Target, a glutaredoxin from Pseudomonadota: MAKITIYTTMFCPYCIRAKKLLKSKGQEFEEIDIGEHPRERAVMMEKAGGARTVPQIFIGDRHVGGCDDLYALERAGKLDPLLA

Starting binder, a nanobody (VHH): QVQLQESGGGLVQAGGSLRLSCAASGSISSIEKMDWDRQAPGKQRELVATISRGGITKYADSVKGRFTISRDNAKNTVYLQMNSLKPEDTAVYYCNAWLLEPGHLMDNYWGQGTQVTVSS

Predicted complex (target, then binder):
Amino acid sequence: MAKITIYTTMFCPYCIRAKKLLKSKGQEFEEIDIGEHPRERAVMMEKAGGARTVPQIFIGDRHVGGCDDLYALERAGKLDPLLA
Amino acid sequence: QVQLQESGGGLVQAGGSLRLSCAASGSISSIEKMDWDRQAPGKQRELVATISRGGITKYADSVKGRFTISRDNAKNTVYLQMNSLKPEDTAVYYCNAWLLEPGHLMDNYWGQGTQVTVSS
């Protein structure tokens, strides 16, 4: 099973929405709060091809993107195969 | 875009107090929360305090009970009241605005920082 990582910050409604979808699929994930840990922002950006925003979601080594990207995979029926 | 102007830093003796201010201008209606971060020489930047649009606050353990973050919405200004200062509080303090952006994204911007030096 692939490890899931989501980069977030406190009071982020889009981060909550992304986590809700992952939880609805029964998935556990590592959450890295880049507001609480500002040094993690540079790590996120390096892994995300320079993207500055949260959320940023990784399934294994694959960079999925943000909340809209995760939901687009779900609408297309492509999220479940990545989670298997 | 958001412009942030910090002020209120300086030199103070241990046990003393300072009040930092961060005035926000520009596209401020999208600001969801404001943080104060700090970076001491040779150390990594760390969160000090955060305040949401609705006034909910949280603090780093190292400053709880000594620092208070507050917001004046009419002036678009966030304050950090720093009491009982210790030499280990010496750092550059940065205002950090977190904005909701189109596309269900959240981004942040730091100000230029203000130096706080606490002498023993």
């Amino acid at each position: 099973m692939a490890k899931i990582t989501i980069y977030t910050t406190m009071f982020c409604p889009y981060c909550i929405r992304a986590k809700k979808l992952l939880k609805s699929k029964g998935q556990e994930f590592e959450e890295i709060d880049i507001g609480e840990h500002p040094r993690e922002r540079a790590v996120m950006m390096e892994k995300a091809g320079g993207a500055r925003t949260v959320p940023q979601i990784f399934i294994g080594d694959r960079h999925v993107g943000g909340c809209d990207d995760l939901y687009a995979l779900e609408r297309a029926g492509k999220l479940d195969p990545l989670l298997a | 875009q958001v412009q942030l102007q910090e002020s209120g830093g300086g030199l103070v003796q241990a046990g003393g107090s300072l009040r930092l201010s961060c005035a926000a201008s520009g596209s401020i209606s999208s600001i969801e929360k404001m943080d104060w971060d700090r970076q001491a020489p040779g150390k990594q930047r760390e969160l000090v305090a955060t305040i949401s649009r609705g006034g909910i606050t949280k603090y780093a353990d190292s400053v709880k009970g000594r620092f208070t973050i507050s917001r004046d919405n009419a002036k678009n200004t966030v304050y950090l009241q720093m009491n009982s200062l210790k030499p280990e509080d010496t750092a550059v303090y940065y205002c950090n605005a977190w904005l909701l952006e189109p596309g269900h994204l959240m981004d942040n911007y730091w100000g230029q920082g203000t130096q706080v030096t606490v002498s023993s």

The target site spanned Thr9 to Tyr14, Ile34 to Arg41, Arg52 to Gln56 and Gly66 to Asp68. Numbering is sequential along each chain, with no antibody scheme. All structures and outcomes were computed rather than measured, with binding predicted from a model's scoring of the interface. Each round started from the template, the best design so far.

Round 1 put tryptophan in place of Ile56, a CDR2 residue resting on the target's Phe11. The substitution was predicted to be very harmful. No reliable bound pose emerged, perhaps because the indole was too bulky.

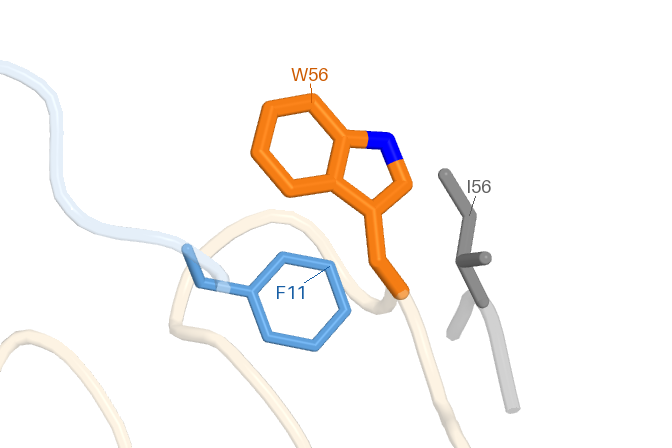
Tryptophan (orange) in place of Ile56 (gray), with the target's Phe11 (blue). Throughout, dashed lines are the polar contacts of just the one model drawn; a bond that most other predictions lack is treated as absent in the text.

Round 2 put leucine in place of His104 and arginine in place of Asn108, both in CDR3. The histidine had touched the target's Tyr14 and hydrogen-bonded to Asp68; the asparagine had bonded to its Arg41 and the Arg52 backbone. The pair was predicted to destabilize the complex greatly. The binder could not be placed with confidence. A lost hydrogen bond or positive charge beside two arginines could have been responsible.

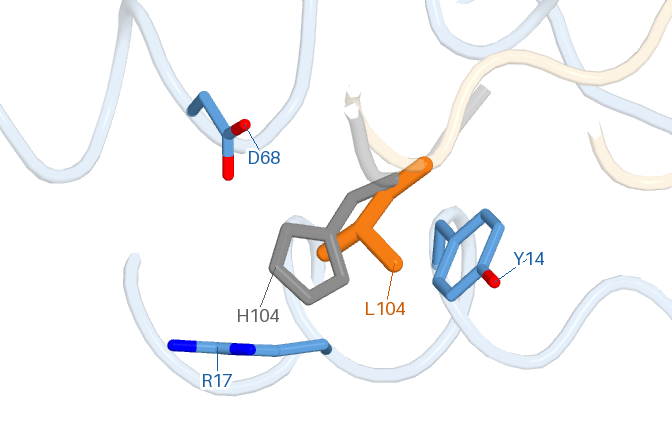
Leucine in place of His104, overlaid on the template's pose, with target Tyr14, Arg17 and Asp68.

Round 3 tried phenylalanine in place of Lys33 in CDR1 and proline in place of Gly103 in CDR3. The lysine had hydrogen-bonded to the target's Thr9 and lain against Met10 and Phe11, while the glycine grazed Asp68. The variant was far inferior by the score. Its pose was uncertain, possibly through crowding by the aromatic ring or stiffening of the loop.

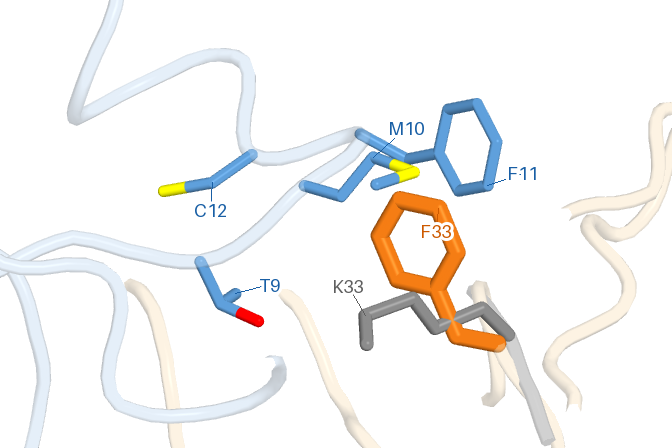
Phenylalanine in place of Lys33, overlaid on the template's pose, with target Thr9 to Cys12.

Round 4 put arginine in place of Leu105, which lay in CDR3 against the target's Thr53. This design was predicted to bind more tightly and became the template. Arginine touched the same threonine, so the contacts did not explain the gain, though a polar side chain may have suited that neighbor better.

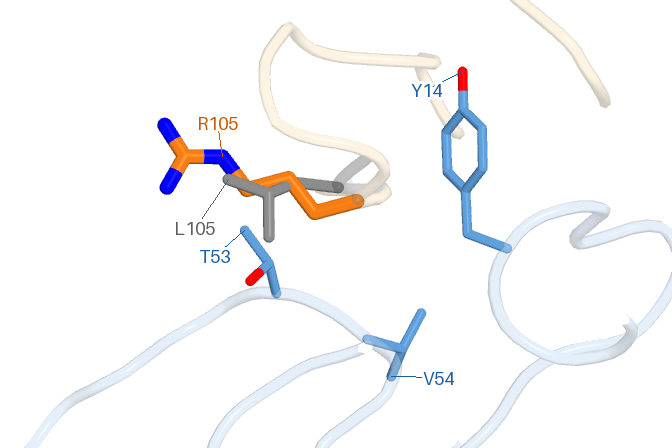
Arginine in place of Leu105, with target Tyr14, Thr53 and Val54.

Round 5 introduced proline in place of Met106. This CDR3 methionine had nestled against the target's Thr9 and Cys12 and shared a backbone hydrogen bond with Val54. The substitution was predicted to be severely harmful. No dependable pose remained. Proline lacks an amide hydrogen and restricts the chain, which probably disrupted the backbone pairing.

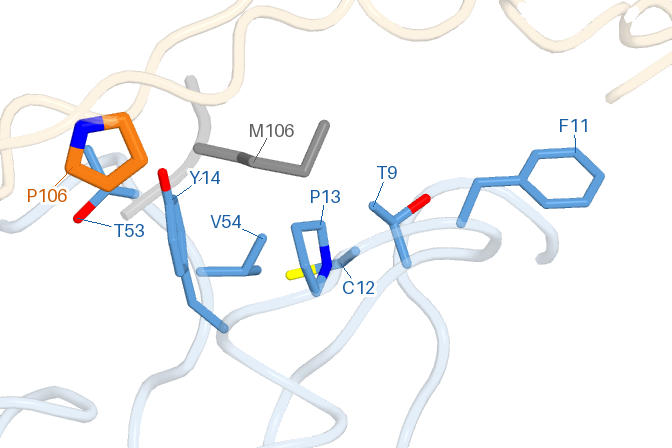
Proline in place of Met106, overlaid on the template's pose, with target Thr9, Cys12 and Val54.

Round 6 put tyrosine in place of Met106, at the same contacts with the target's Thr9, Cys12 and Val54. The variant was predicted to bind much more weakly. Yet tyrosine kept those contacts, added packing against Phe11 and Val54, and hydrogen-bonded to the Phe11 backbone. The loss went unexplained, unless the rigid ring fitted only under strain.

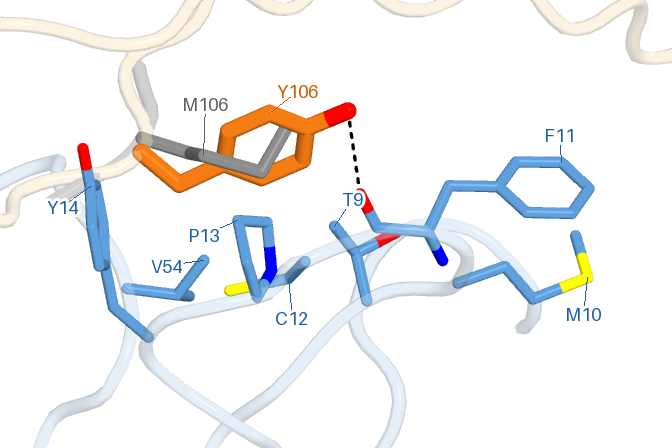
Tyrosine in place of Met106, with target Thr9, Phe11, Cys12 and Val54.

Round 7 put glutamine in place of both Ile56 and Arg105, which had touched the target's Phe11 and Thr53, respectively. The pair was predicted to stabilize the complex and was carried forward. The binder's Gln56 still met Phe11, and Gln105 added a hydrogen bond to Thr53, although Met106 lost touch with target Thr9. The new bond plausibly helped, but neither substitution was tested alone.

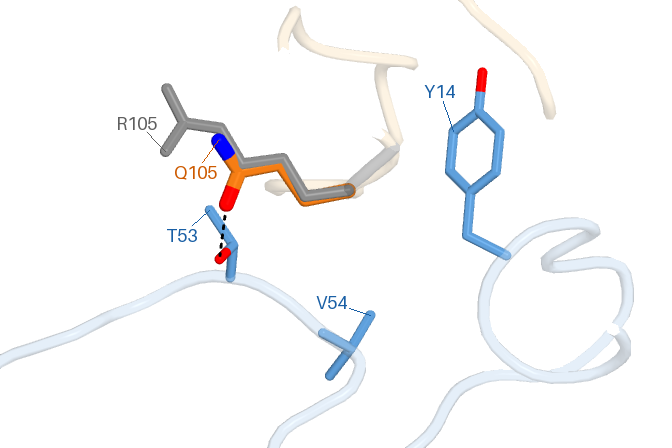
Glutamine in place of Arg105, with target Tyr14, Thr53 and Val54.

Round 8 altered CDR3 with threonine in place of Glu101, which had no steady contact, and asparagine in place of Gly103, which brushed the target's Asp68. The result was superior by the score and became the template. The new residues only grazed target Tyr14 and Asp68. However, the binder's Gln105 now lay against target Val54 and hydrogen-bonded to the Val54 and Pro55 backbones, while its Arg45 and Asn108 lost packing against target Pro38 and Arg41. The benefit may have come indirectly, from a resettled loop.

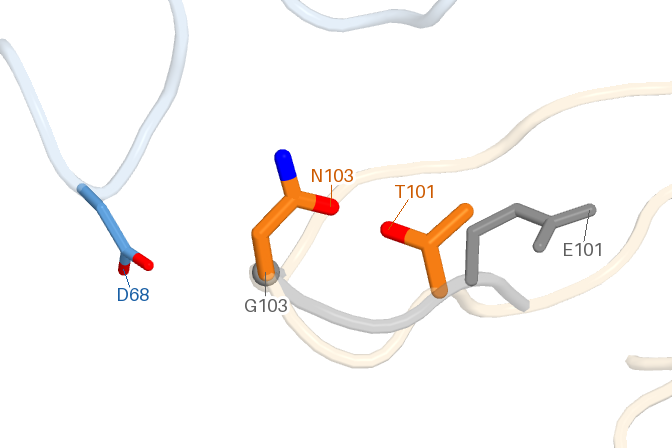
Asparagine in place of Gly103 and threonine in place of Glu101, with target Asp68.

Round 9 combined glycine in place of Ser52, a CDR2 neighbor of the target's Phe11, with tyrosine in place of His104, the partner of its Tyr14 and Asp68. Together they were predicted to be very harmful. Glycine scarcely reached Phe11, and tyrosine kept the packing without the Asp68 hydrogen bond. Framework contacts with target Glu36 and Arg39 also vanished. Any of these losses could have mattered.

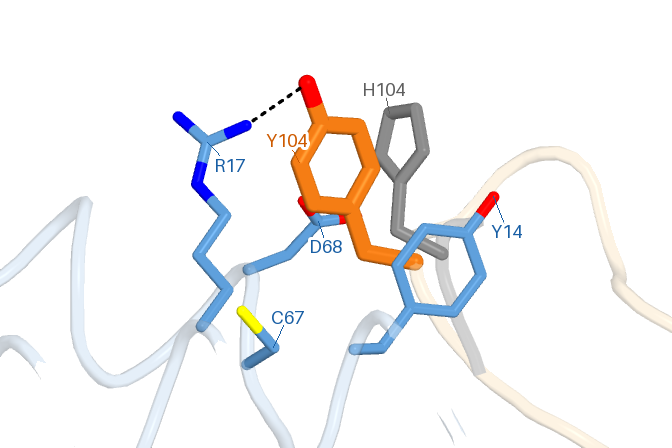
Tyrosine in place of His104, with target Tyr14, Arg17, Cys67 and Asp68.

Round 10 put glutamate in place of Lys33, which lay along the target's Thr9 to Phe11, and isoleucine in place of Asn108, which bonded to its Arg41 and Arg52. The design was predicted to bind far more weakly. Glutamate bonded to Thr9 and the Phe11 backbone but left Met10, and isoleucine touched both arginines without hydrogen bonds. Elsewhere, the binder's Gln105 lost its bond to target Val54, and its Arg45 approached target Arg41. Lost packing, lost bonds and charge repulsion may all have contributed.

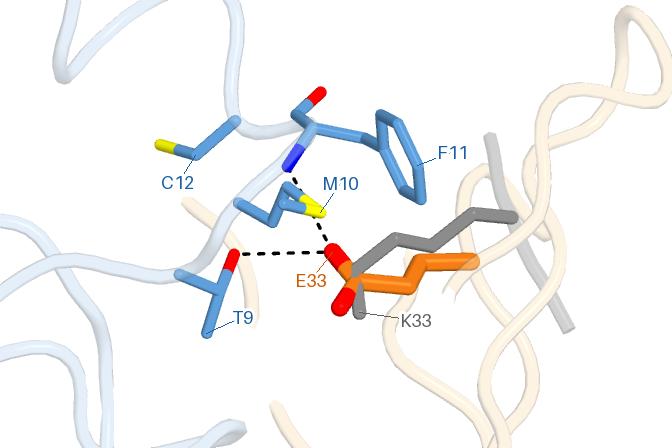
Glutamate in place of Lys33, with target Thr9 to Cys12.

Round 11 tested glutamine in place of Trp98, a CDR3 residue covering the target's Thr9 and Ile34. It was predicted to destabilize the complex markedly. Glutamine hardly reached Thr9, and framework Gln44 lost its hydrogen bond to target Arg39. The broad indole probably filled space that a smaller, polar side chain could not.

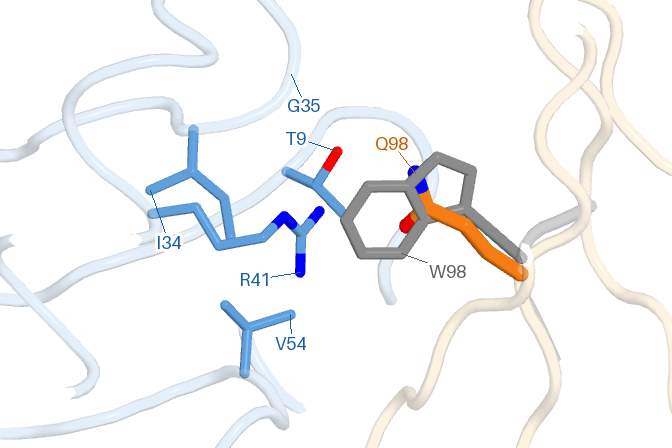
Glutamine in place of Trp98, with target Thr9, Ile34 and Gly35.

Round 12 put valine in place of Leu100, which leaned from CDR3 onto the target's Pro13 and Tyr14. The substitution was predicted to be harmless but brought no gain, so the template stayed. Valine retained only Tyr14, suggesting that the Pro13 contact added little.

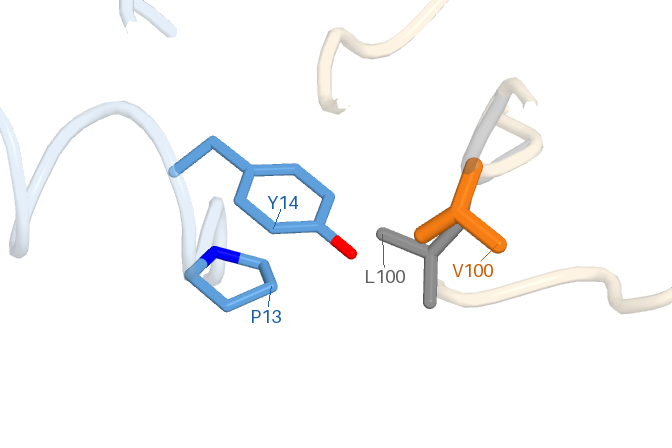
Valine in place of Leu100, with target Pro13 and Tyr14.

Round 13 paired tyrosine in place of Lys33 with phenylalanine in place of Gln105. The lysine had contacted the target's Thr9 to Phe11; the glutamine had touched its Gly66 and hydrogen-bonded to Thr53 and the backbones of Val54, Pro55 and Cys67. The variant was greatly inferior by the score. No trustworthy pose was found. Phenylalanine could not supply those bonds, though crowding by tyrosine might also have been responsible.

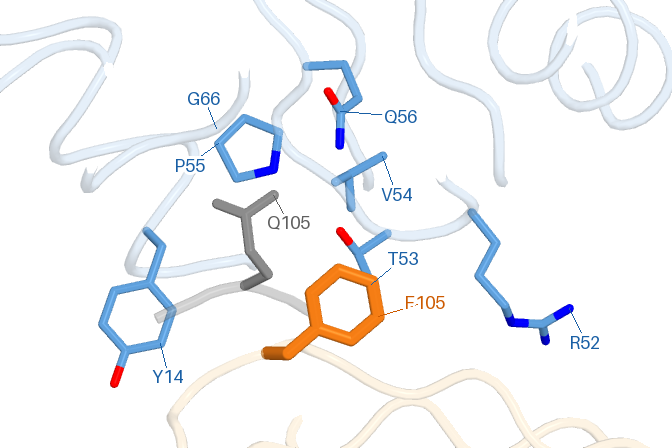
Phenylalanine in place of Gln105, overlaid on the template's pose, with target Thr53, Val54, Pro55 and Gly66.

Round 14 put valine in place of the binder's Gln56, beside the target's Phe11. The predicted effect was neutral, and glutamine was retained. Valine kept the contact, although framework Gln44 lost its bond to target Arg39. A modest side chain apparently sufficed here, polar or not.

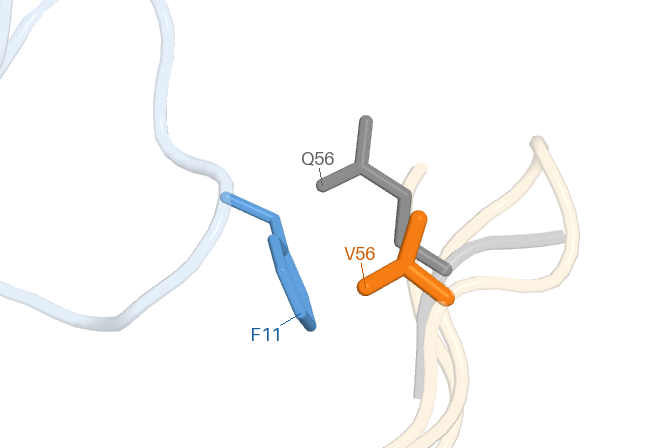
Valine in place of the binder's Gln56, with target Phe11.

Round 15 tried serine in place of Met106, the partner of the target's Thr9, Cys12 and Val54. The design was predicted to bind more weakly. Serine preserved only the backbone bond to Val54, and nearby CDR3 residues lost contacts with target Pro13, Gly66 and Cys67. Methionine's flexible, nonpolar chain probably helped seat the loop.

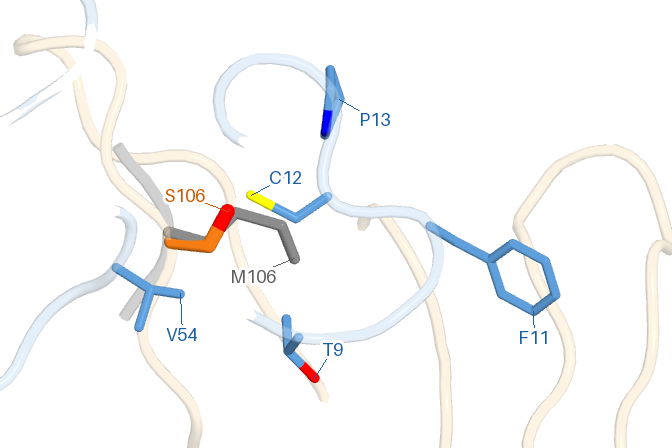
Serine in place of Met106, with target Thr9, Cys12 and Val54.

Round 16 put histidine in place of Trp98, which covered the target's Thr9 and Ile34, and serine in place of His104, which met its Tyr14 and Asp68. The pair was predicted to be strongly harmful. Serine kept the Tyr14 contact and the Asp68 bond, but His98 merely skimmed Thr9. The binder's Leu47 and Met106 also parted from target Glu36 and Thr9. Given round 11, losing the indole was a plausible cause, though it was not isolated here.

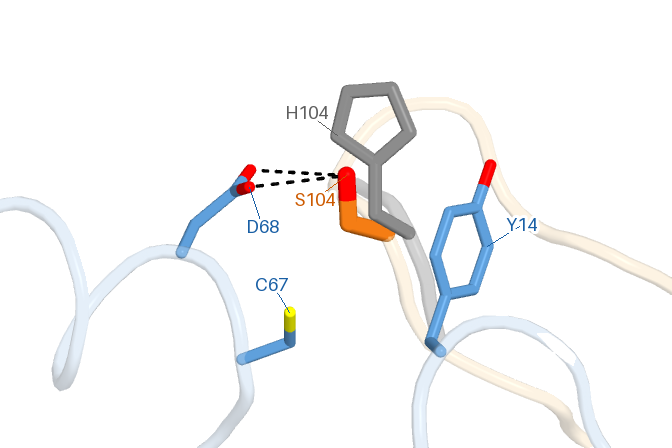
Serine in place of His104, with target Tyr14, Cys67 and Asp68.

Round 17 put aspartate in place of Lys58 in CDR2 and asparagine in place of Asp107 in CDR3. The lysine had touched the target's Met10; Asp107 had touched its Thr53 and formed a salt bridge with Arg52. The variant was inferior by the score. Asp58 kept Met10 but sat near the target's negative Glu36, while Asn107 traded the salt bridge for hydrogen bonds to target Arg41 and Arg52. Either substitution could have worsened the charge match.

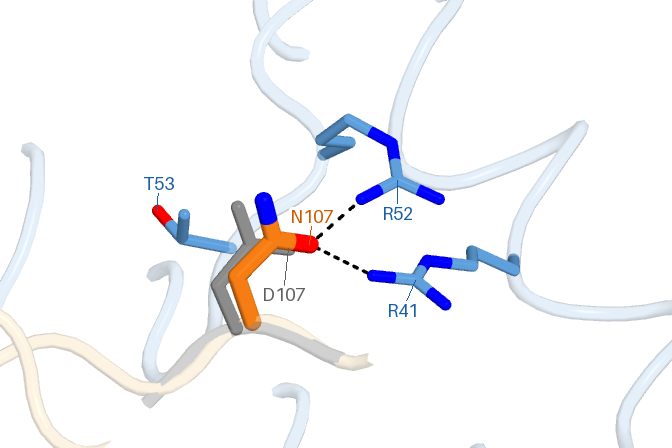
Asparagine in place of Asp107, with target Arg41, Arg52 and Thr53.

The best design was the template from round 8, carrying Gln56, Thr101, Asn103 and Gln105. It had a confidently modelled interface and was predicted to bind far more tightly than the start.

Final binder: QVQLQESGGGLVQAGGSLRLSCAASGSISSIEKMDWDRQAPGKQRELVATISRGGQTKYADSVKGRFTISRDNAKNTVYLQMNSLKPEDTAVYYCNAWLLTPNHQMDNYWGQGTQVTVSS

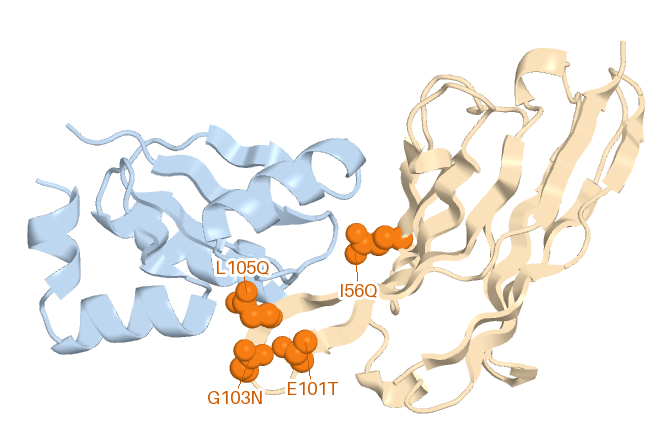
The final complex, with the target pale blue, the binder pale orange and side chains differing from the start as orange spheres.

Overall, the predictions favored an interface carried by the binder's CDR3: a large aromatic at 98 against target Thr9 and Ile34, glutamine at 105 bonding to target Thr53 and nearby backbone, and flexible methionine at 106 beside target Cys12, its backbone paired with Val54. Paired substitutions gave less certain support for keeping the binder's Lys33, hydrogen-bonding His104 and Asn108, and a negative Asp107 facing target Arg52. Binder positions 56 and 100 tolerated valine. The predictions disfavored tryptophan at 56, a smaller polar residue at 98, and proline, tyrosine or serine at 106, along with, more tentatively, aromatics at 33 or 105 and like charges near the target's Glu36 or Arg41.